Mutating a minibinder against Hsp90

The target is the molecular chaperone Hsp90 from Bacillota.

Target sequence: MTHTQLTQLVQALLDAPQSNPKVKEFAQSWINAEGTPKQEELTKQLVSVAEQNIALIDETIGFAGSELATQILGAEGAANLLQHAKDIKAEGAEFCDCAACVAAKNIIDLKAEIQ

Starting binder sequence: SLKTDIRIAFRYLLPIIAPAKDYLKNKMKNDDDDAELDEKLIRKLDRILDAINKLDYKFEDMDEDDPDDKEKLQEIAKILIEDRKEVTEILENR

In silico complex, binder last:
Amino acid sequence: MTHTQLTQLVQALLDAPQSNPKVKEFAQSWINAEGTPKQEELTKQLVSVAEQNIALIDETIGFAGSELATQILGAEGAANLLQHAKDIKAEGAEFCDCAACVAAKNIIDLKAEIQ
Amino acid sequence: SLKTDIRIAFRYLLPIIAPAKDYLKNKMKNDDDDAELDEKLIRKLDRILDAINKLDYKFEDMDEDDPDDKEKLQEIAKILIEDRKEVTEILENR
């Protein structure tokens, strides 16, 4: 894996609308540290940070069936999310397929190369 | 768990607010007779978004097994529900 490829993955983590604020802050700091020894230090934390950003598909299913999801998304929105999450789980998904989870999973999958 | 549900709720609430803001901004660019009201609504959405981001930032440090933090998590869930209702009301009243 090249440095450019890793930078693209970190940029995806920053750009994903669903990434939590601490993850976005870390991703921005990593990018801003380009060309310095600090970026190498931050890279050691990258998998741990990505793990903060990912949701298991079963967690998404649990949320979609909750009263909180009904209140936030409405009954139709919650039902649509629940059905979508069940469909992708049936196809083999372990994680939610939103942009933030995809970006986080791509980083987690590189754990052996990063750590 | 309650903490997991709240974490995922943040993820879905934030993408609802941004299109609402963009809609009002575009309306103001097109000879909006209600521009003063729509500007106030945009500032309200900005305050809601800022408050949600601050809660999301602090939320990750909370421990749902700690009784004090569990109470705070329950309050956060109520706040997110109220914020969602406020966003809907803003969109319906424009």

All structures and effects on binding described here come from computation, and none has been measured.

Round 1. The starting binder, our first parent, takes three mutations: aspartate 5 to serine, isoleucine 8 to lysine and isoleucine 81 to aspartate. Asp5 and Ile8 rest on the target's Phe63, Ile8 also touches its Glu59, and Ile81 meets its Leu68 and Gln71. Predicted binding is far weaker, and the parent stays. No reliable bound arrangement emerges. Placing charges where two isoleucines cover partly nonpolar surface may be costly, but the effects cannot be separated.

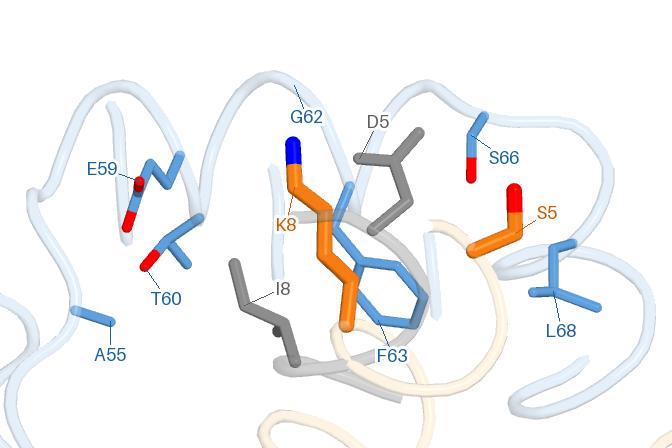
Isoleucine 8 to lysine and aspartate 5 to serine near the target's Glu59, Phe63 and Leu68, with old side chains in gray, new ones in orange and target residues in blue. Dashes in these pictures mark polar contacts in a single prediction; the description keeps to bonds found in a majority of the models.

Round 2. The mutations are aspartate 5 to methionine, tyrosine 12 to phenylalanine and isoleucine 81 to leucine. Asp5 and Ile81 flank Tyr12's patch of the target, which consists of Phe63, Leu73 and Leu81; Asp5 touches the target's Phe63 and Ile81 its Leu68 and Gln71. The variant scores far below the parent and is dropped. Its placement on the target is uncertain, leaving no contacts to explain why even this partly conservative set fails.

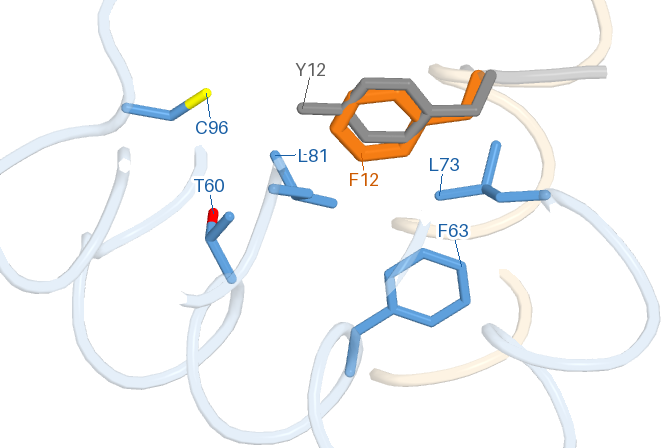
Tyrosine 12 to phenylalanine beside the target's Phe63, Leu73 and Leu81.

Round 3. Next come isoleucine 8 to glutamate, glutamate 60 to aspartate and arginine 84 to isoleucine. On the target, Ile8 contacts Glu59 and Phe63, Glu60 grazes Lys22, and Arg84 hydrogen-bonds to the Ile72 backbone. Predicted affinity is about unchanged, so the parent remains. Glu8 still meets the target's Phe63 but sits near its like-charged Glu59, Asp60 has no lasting contact, and Ile84 lacks the hydrogen bond. New packing by binder Leu14 and Asn53 on the target's Pro21 may compensate.

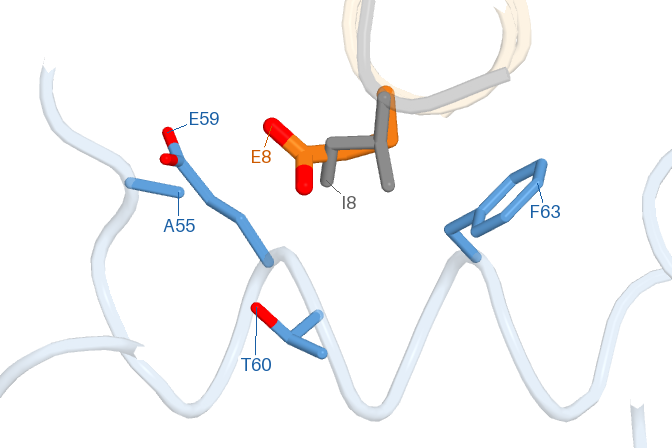
Isoleucine 8 to glutamate beside the target's Glu59 and Phe63.

Round 4. Mutating tyrosine 12 to alanine removes the ring that lies against the target's Phe63, Leu73 and Leu81. The design scores level with the parent and is not kept. Ala12 reaches only the target's Leu73, while binder Arg7 and Arg11 gain hydrogen bonds to its Asn20 and Arg7 loses a salt bridge to its Glu59. The ring appears dispensable here, perhaps because other contacts adjust.

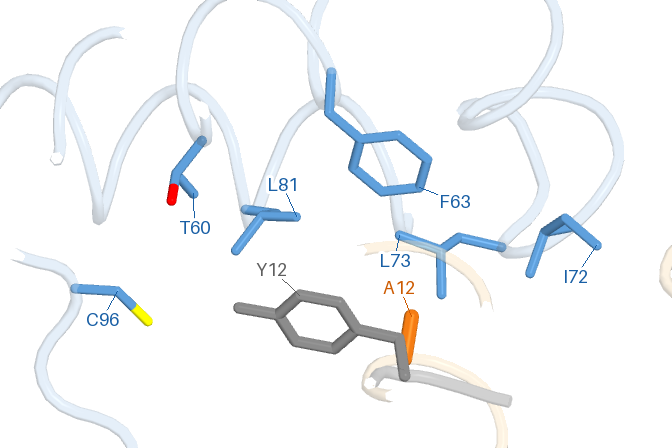
Tyrosine 12 to alanine near the target's Phe63, Leu73 and Leu81.

Round 5. Changing aspartate 5 to glutamate lengthens the side chain that rests on the target's Phe63. Predicted binding is much the same, and the parent stands. Glu5 keeps that contact and reaches the target's Ser66, and binder Ala77 meets its Leu68, but these additions seem to be worth little.

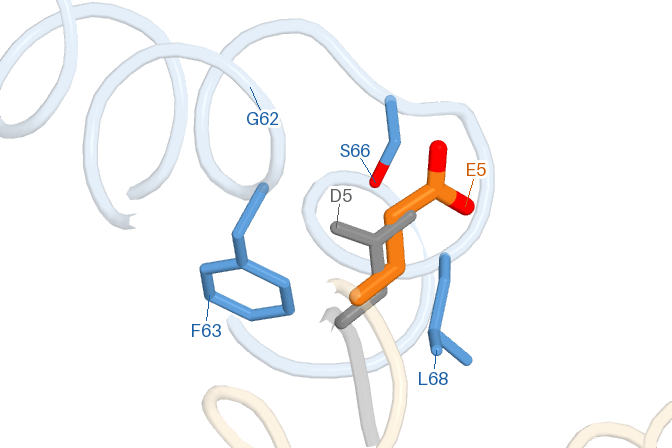
Aspartate 5 to glutamate near the target's Phe63 and Ser66.

Round 6. The same Phe63 contact is altered by mutating aspartate 5 to methionine, this time alone. The mutation is predicted to destabilize the complex and is discarded. Met5 lies against the target's Gly62 and Phe63. Elsewhere, binder Tyr57 loses its packing on the target's Lys22, while Asp56 gains it and Asn53 meets the target's Pro21. These shifts do not clearly explain the decline.

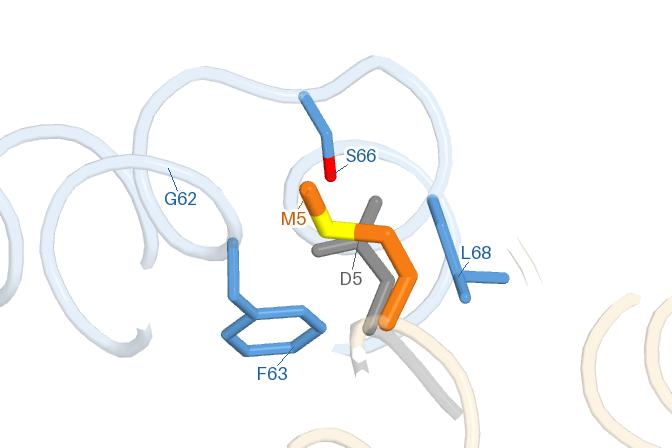
Aspartate 5 to methionine near the target's Gly62 and Phe63.

Round 7. Mutating isoleucine 8 to leucine reshapes the helix 1 residue that sits on the target's Glu59 and Phe63. Predicted affinity is higher, and this design becomes the parent. Leu8 has the same partners, and the gain comes even though binder Arg7 loses its salt bridge to the target's Glu59. Leucine branches farther from the backbone than isoleucine, so it probably suits the helix better and may fit the aromatic ring more closely.

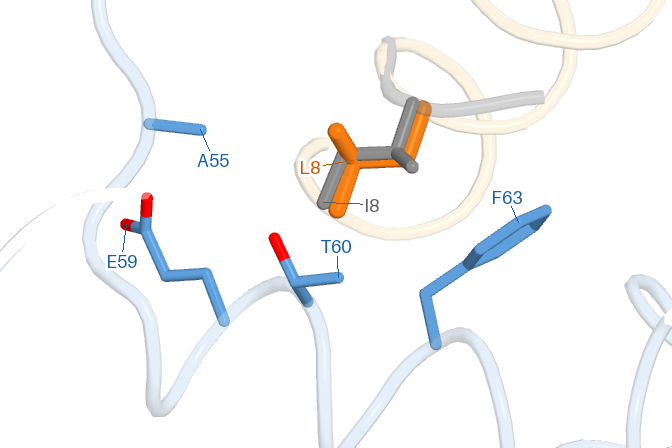
Isoleucine 8 to leucine beside the target's Glu59 and Phe63.

Round 8. This variant combines tyrosine 12 to isoleucine, asparagine 53 to serine and lysine 85 to histidine. In the parent, Tyr12 contacts the target's Phe63 and Leu81, while Asn53 and Lys85 only brush its Pro21 and Gln71, respectively. It scores below the parent, which is retained. Ile12 meets the target's Phe63, Ile72 and Leu73, Ser53 settles on its Pro21, and His85 stays marginal. Binder Asp61 loses a salt bridge to the target's Lys22, but no single cause can be assigned.

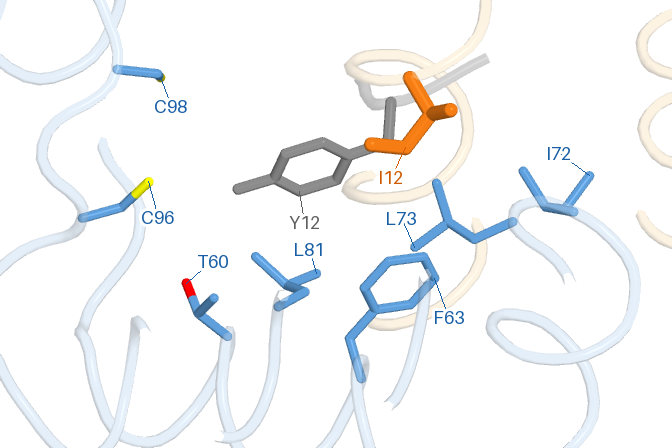
Tyrosine 12 to isoleucine near the target's Phe63, Ile72 and Leu73.

Round 9. Here the mutations are arginine 11 to histidine, glutamate 60 to aspartate and isoleucine 81 to glutamine. Arg11 lies on the target's Gln18 and hydrogen-bonds to its Asn53 backbone, Glu60 skims its Asn20 and Lys22, and Ile81 covers its Leu68 and Gln71. Predicted binding is much weaker, and none is kept. His11 hydrogen-bonds to the target's Gln18 backbone and touches its Cys98, while Asp60 takes over the Lys22 salt bridge from binder Asp61. Gln81 keeps the old partners, though a polar amide may suit the target's Leu68 poorly.

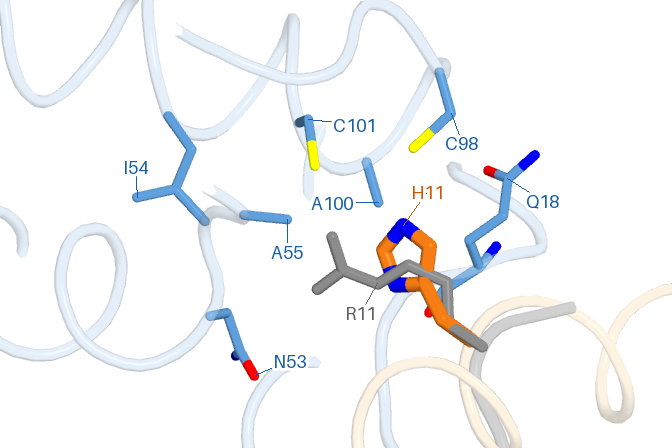
Arginine 11 to histidine near the target's Gln18, Asn53 and Cys98.

Round 10. Three mutations enter together: leucine 8 to valine, arginine 11 to tyrosine and arginine 84 to leucine. On the target, Leu8 touches Glu59 and Phe63, Arg11 touches Gln18 and the Asn53 backbone, and Arg84 hydrogen-bonds to the Ile72 backbone. The set is predicted to destabilize the complex greatly and is rejected. Val8 keeps its partners, Leu84 loses the hydrogen bond, and Tyr11 spreads across the target's Gln18, Asn53 to Ala55, Cys98 and Cys101. Binder Ala9, Asp56 and Tyr57 all lose packing, so the bulky ring may shift the binder, though valine could also undo leucine's benefit.

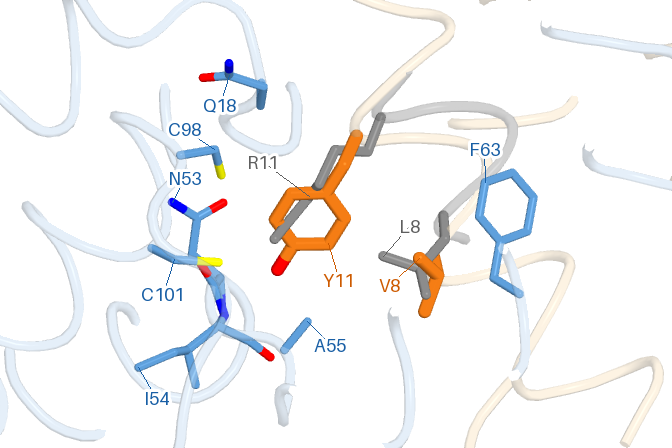
Arginine 11 to tyrosine and leucine 8 to valine near the target's Gln18, Ile54, Phe63 and Cys98.

Round 11. Changing isoleucine 81 to valine trims the helix 3 residue that covers the target's Leu68 and Gln71. Predicted affinity hardly moves, so the parent is unchanged. Val81 touches only the target's Gln71, suggesting that the reach to Leu68 is not essential.

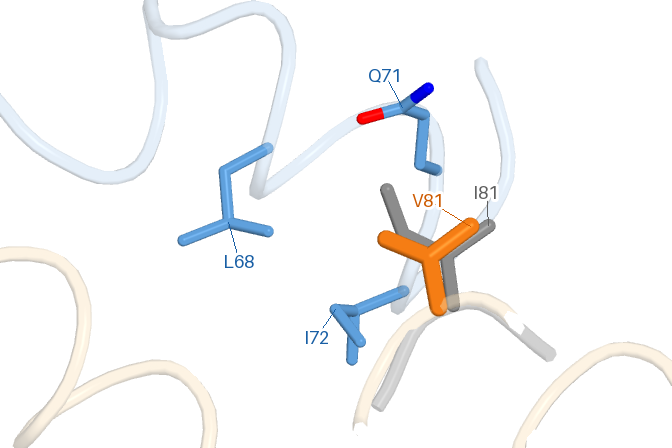
Isoleucine 81 to valine beside the target's Leu68 and Gln71.

Round 12. Mutating aspartate 61 to glutamate extends an acid that forms a salt bridge with the target's Lys22. The variant scores on a par with the parent and is set aside. Glu61 makes no persistent contact, so this bridge probably contributes little.

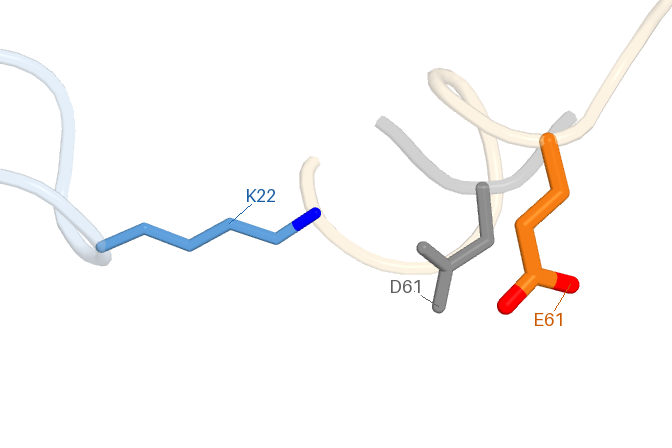
Aspartate 61 to glutamate near the target's Lys22.

Round 13. The mutations are arginine 11 to methionine, aspartate 56 to glutamine and aspartate 61 to glutamate. Arg11 contacts the target's Gln18 and Asn53 backbone, Asp56 its Pro21, and Asp61 its Lys22. Together they are predicted to stabilize the complex, and all three pass into the new parent. Met11 rests on the target's Gln18 and Ala55, Gln56 stays on its Pro21, and Glu61 pairs with its Lys22. Binder Arg7 regains the salt bridge to the target's Glu59 and hydrogen-bonds to its Ile54 backbone. Since Glu61 alone is neutral, the gain likely involves position 11 or 56, where uncharged side chains may be easier to bury.

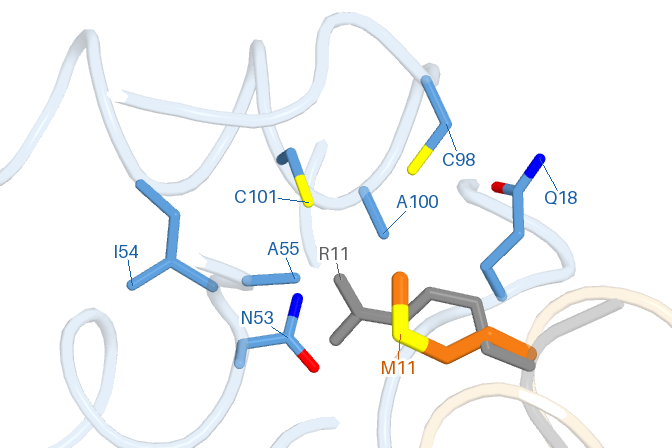
Arginine 11 to methionine near the target's Gln18, Asn53 and Ala55.

Round 14. Now leucine 8 to proline joins glutamate 60 to glutamine and isoleucine 81 to phenylalanine. In this parent, Leu8 lies on the target's Ala55, Thr60 and Phe63, Glu60 hydrogen-bonds to its Asn20, and Ile81 meets its Leu68 and Gln71. Predicted affinity is far lower, and the parent stays. Of those target partners, Pro8 retains only Phe63 and Phe81 only Gln71, while Gln60 keeps its hydrogen bond. Binder Thr4 and Asp5 also lose their contacts, consistent with proline distorting helix 1, although its effect is not isolated.

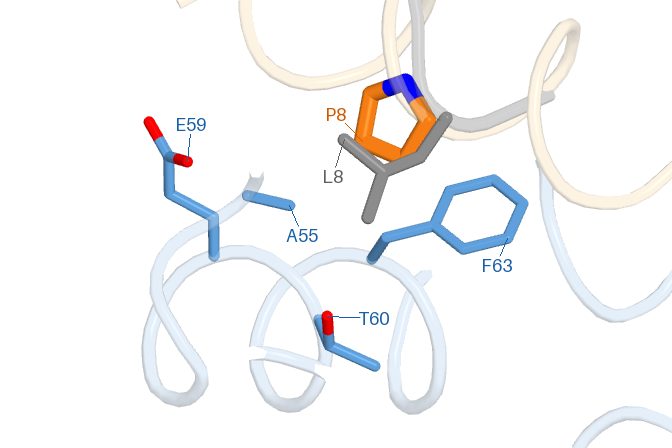
Leucine 8 to proline near the target's Ala55, Thr60 and Phe63.

Round 15. This round brings aspartate 5 to valine, alanine 9 to serine and proline 15 to leucine. Asp5 and Ala9 touch the target's Phe63, Ala9 also its Leu68, and Pro15 its Pro17 and Gln18. Predicted binding is essentially unaltered, and nothing is carried forward. Val5 and Ser9 contact only the target's Leu68, and Leu15 only its Gln18. New packing by binder Leu14, Ile16 and Ala18 may offset the losses.

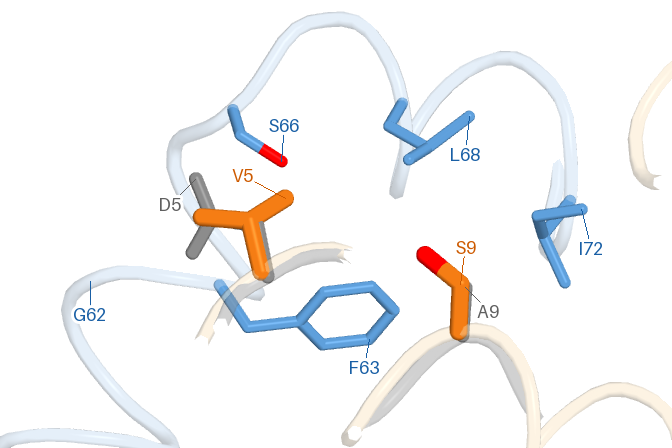
Aspartate 5 to valine and alanine 9 to serine near the target's Phe63 and Leu68.

Round 16. Mutating glutamate 92 to alanine affects a helix 3 residue with no regular target contact. The design scores about the same as the parent and is not adopted. Ala92 makes no contact either, which likely explains the result.

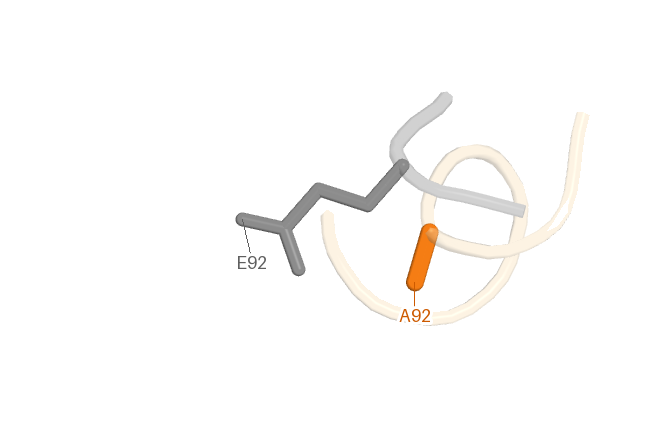
Glutamate 92 to alanine, with no target residue close enough to be drawn.

Round 17. The next set is leucine 14 to lysine, proline 15 to glycine and isoleucine 48 to valine. Leu14 grazes the target's Pro17, Pro15 rests on its Pro17 and Gln18, and Ile48 has no steady partner. Predicted binding is stronger, making this the new parent. Lys14 lies along the target's Gln18 and hydrogen-bonds to its Ser19 backbone, Gly15 hardly reaches the target, and Val48 remains out of contact. Binder Ala18 now meets the target's Pro17. The new hydrogen bond and a less constrained helix 1 may both help, but neither is tested alone.

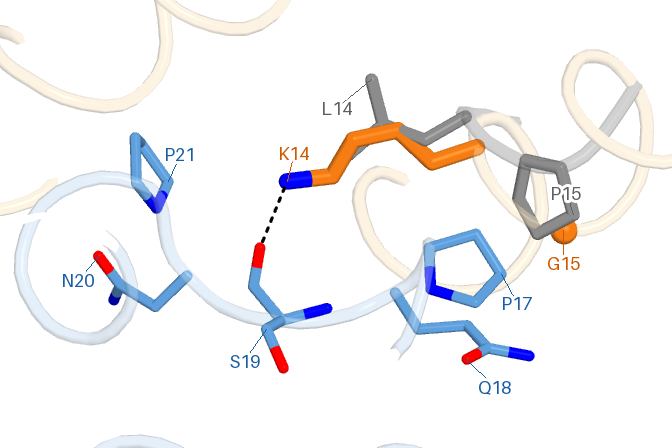
Leucine 14 to lysine and proline 15 to glycine beside the target's Pro17, Gln18 and Ser19.

Round 18. The mutations are aspartate 5 to valine, alanine 9 to glycine and isoleucine 81 to valine. Among target residues, Asp5 touches Phe63, Ala9 touches Phe63 and Leu68, and Ile81 touches Leu68 and Gln71. Predicted affinity holds roughly steady, and the parent is retained. Gly9 barely reaches the target and Val81 loses its hold on Leu68, but Val5 moves onto that leucine and may partly fill the gap.

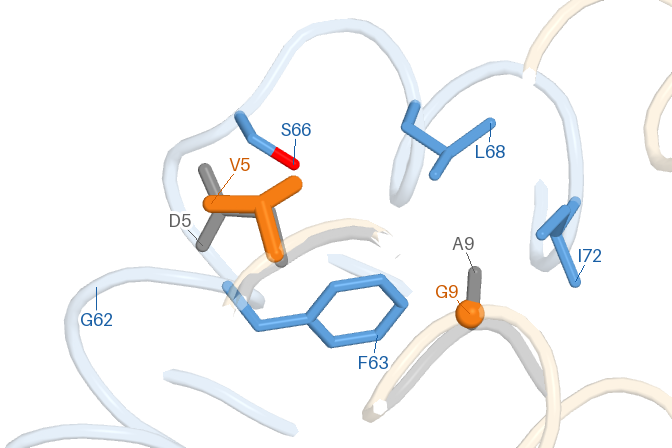
Aspartate 5 to valine and alanine 9 to glycine near the target's Phe63, Leu68 and Ile72.

Round 19. This variant carries arginine 7 to valine, alanine 9 to methionine and tyrosine 57 to lysine. Arg7 bonds to the target's Glu59 and Ile54 backbone, and Ala9 meets its Phe63 and Leu68. Tyr57 lies on the target's Pro21 and Lys22 and hydrogen-bonds to its Glu25 and Pro21 backbone. The design scores alongside the parent without replacing it. Val7 loses contact, Met9 extends to the target's Ile72, and Lys57 keeps the packing while forming a salt bridge with its Glu25. Gains and losses plausibly cancel.

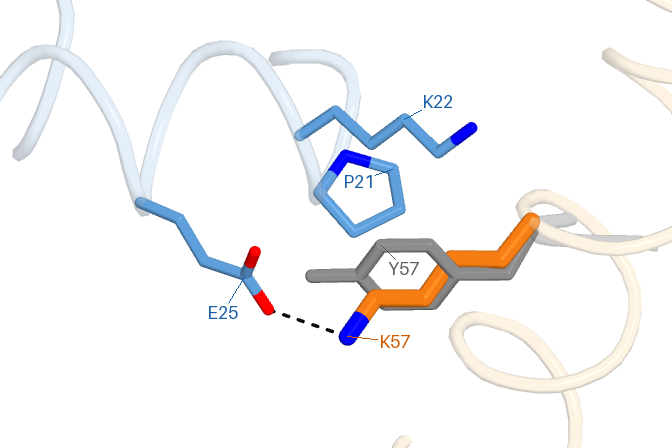
Tyrosine 57 to lysine beside the target's Pro21, Lys22 and Glu25.

The best design is the parent from round 17, which scores far above the start and has a confidently predicted interface. It carries Leu8, Met11, Lys14, Gly15, Val48, Gln56 and Glu61.

Final binder sequence: SLKTDIRLAFMYLKGIIAPAKDYLKNKMKNDDDDAELDEKLIRKLDRVLDAINKLQYKFEEMDEDDPDDKEKLQEIAKILIEDRKEVTEILENR

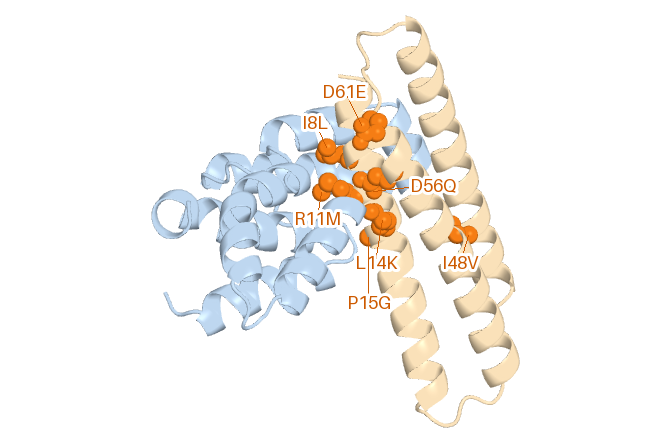
The whole final complex, with the target in pale blue, the binder in pale orange and side chains that differ from the start as orange spheres.

The predictions favor a binder whose helix 1 covers the target's Phe63 and reaches the loop around its Gln18. Leucine at binder position 8 is the only mutation shown to help on its own. Flexible, uncharged Met11 and a Lys14 that reaches the target's Ser19 backbone each belong to favorable sets. On helix 2, the favored design places Gln56 and Tyr57 on the target's Pro21, with acids at 60 and 61 facing its Asn20 and Lys22. On helix 3, isoleucine or valine suits position 81 near the target's Gln71, and Arg84 meets its Ile72. Binder Arg7, Ala9 and Tyr12 also contact the target, but each can be replaced in some setting without a predicted loss.

The predictions argue against methionine at binder position 5. They also warrant caution with lysine, valine or proline at 8, rings at 11, and aspartate, glutamine, leucine or phenylalanine at 81, though these appear only in combinations. Extra contacts do not by themselves raise predicted affinity, so judge each mutation by what happens across the whole interface.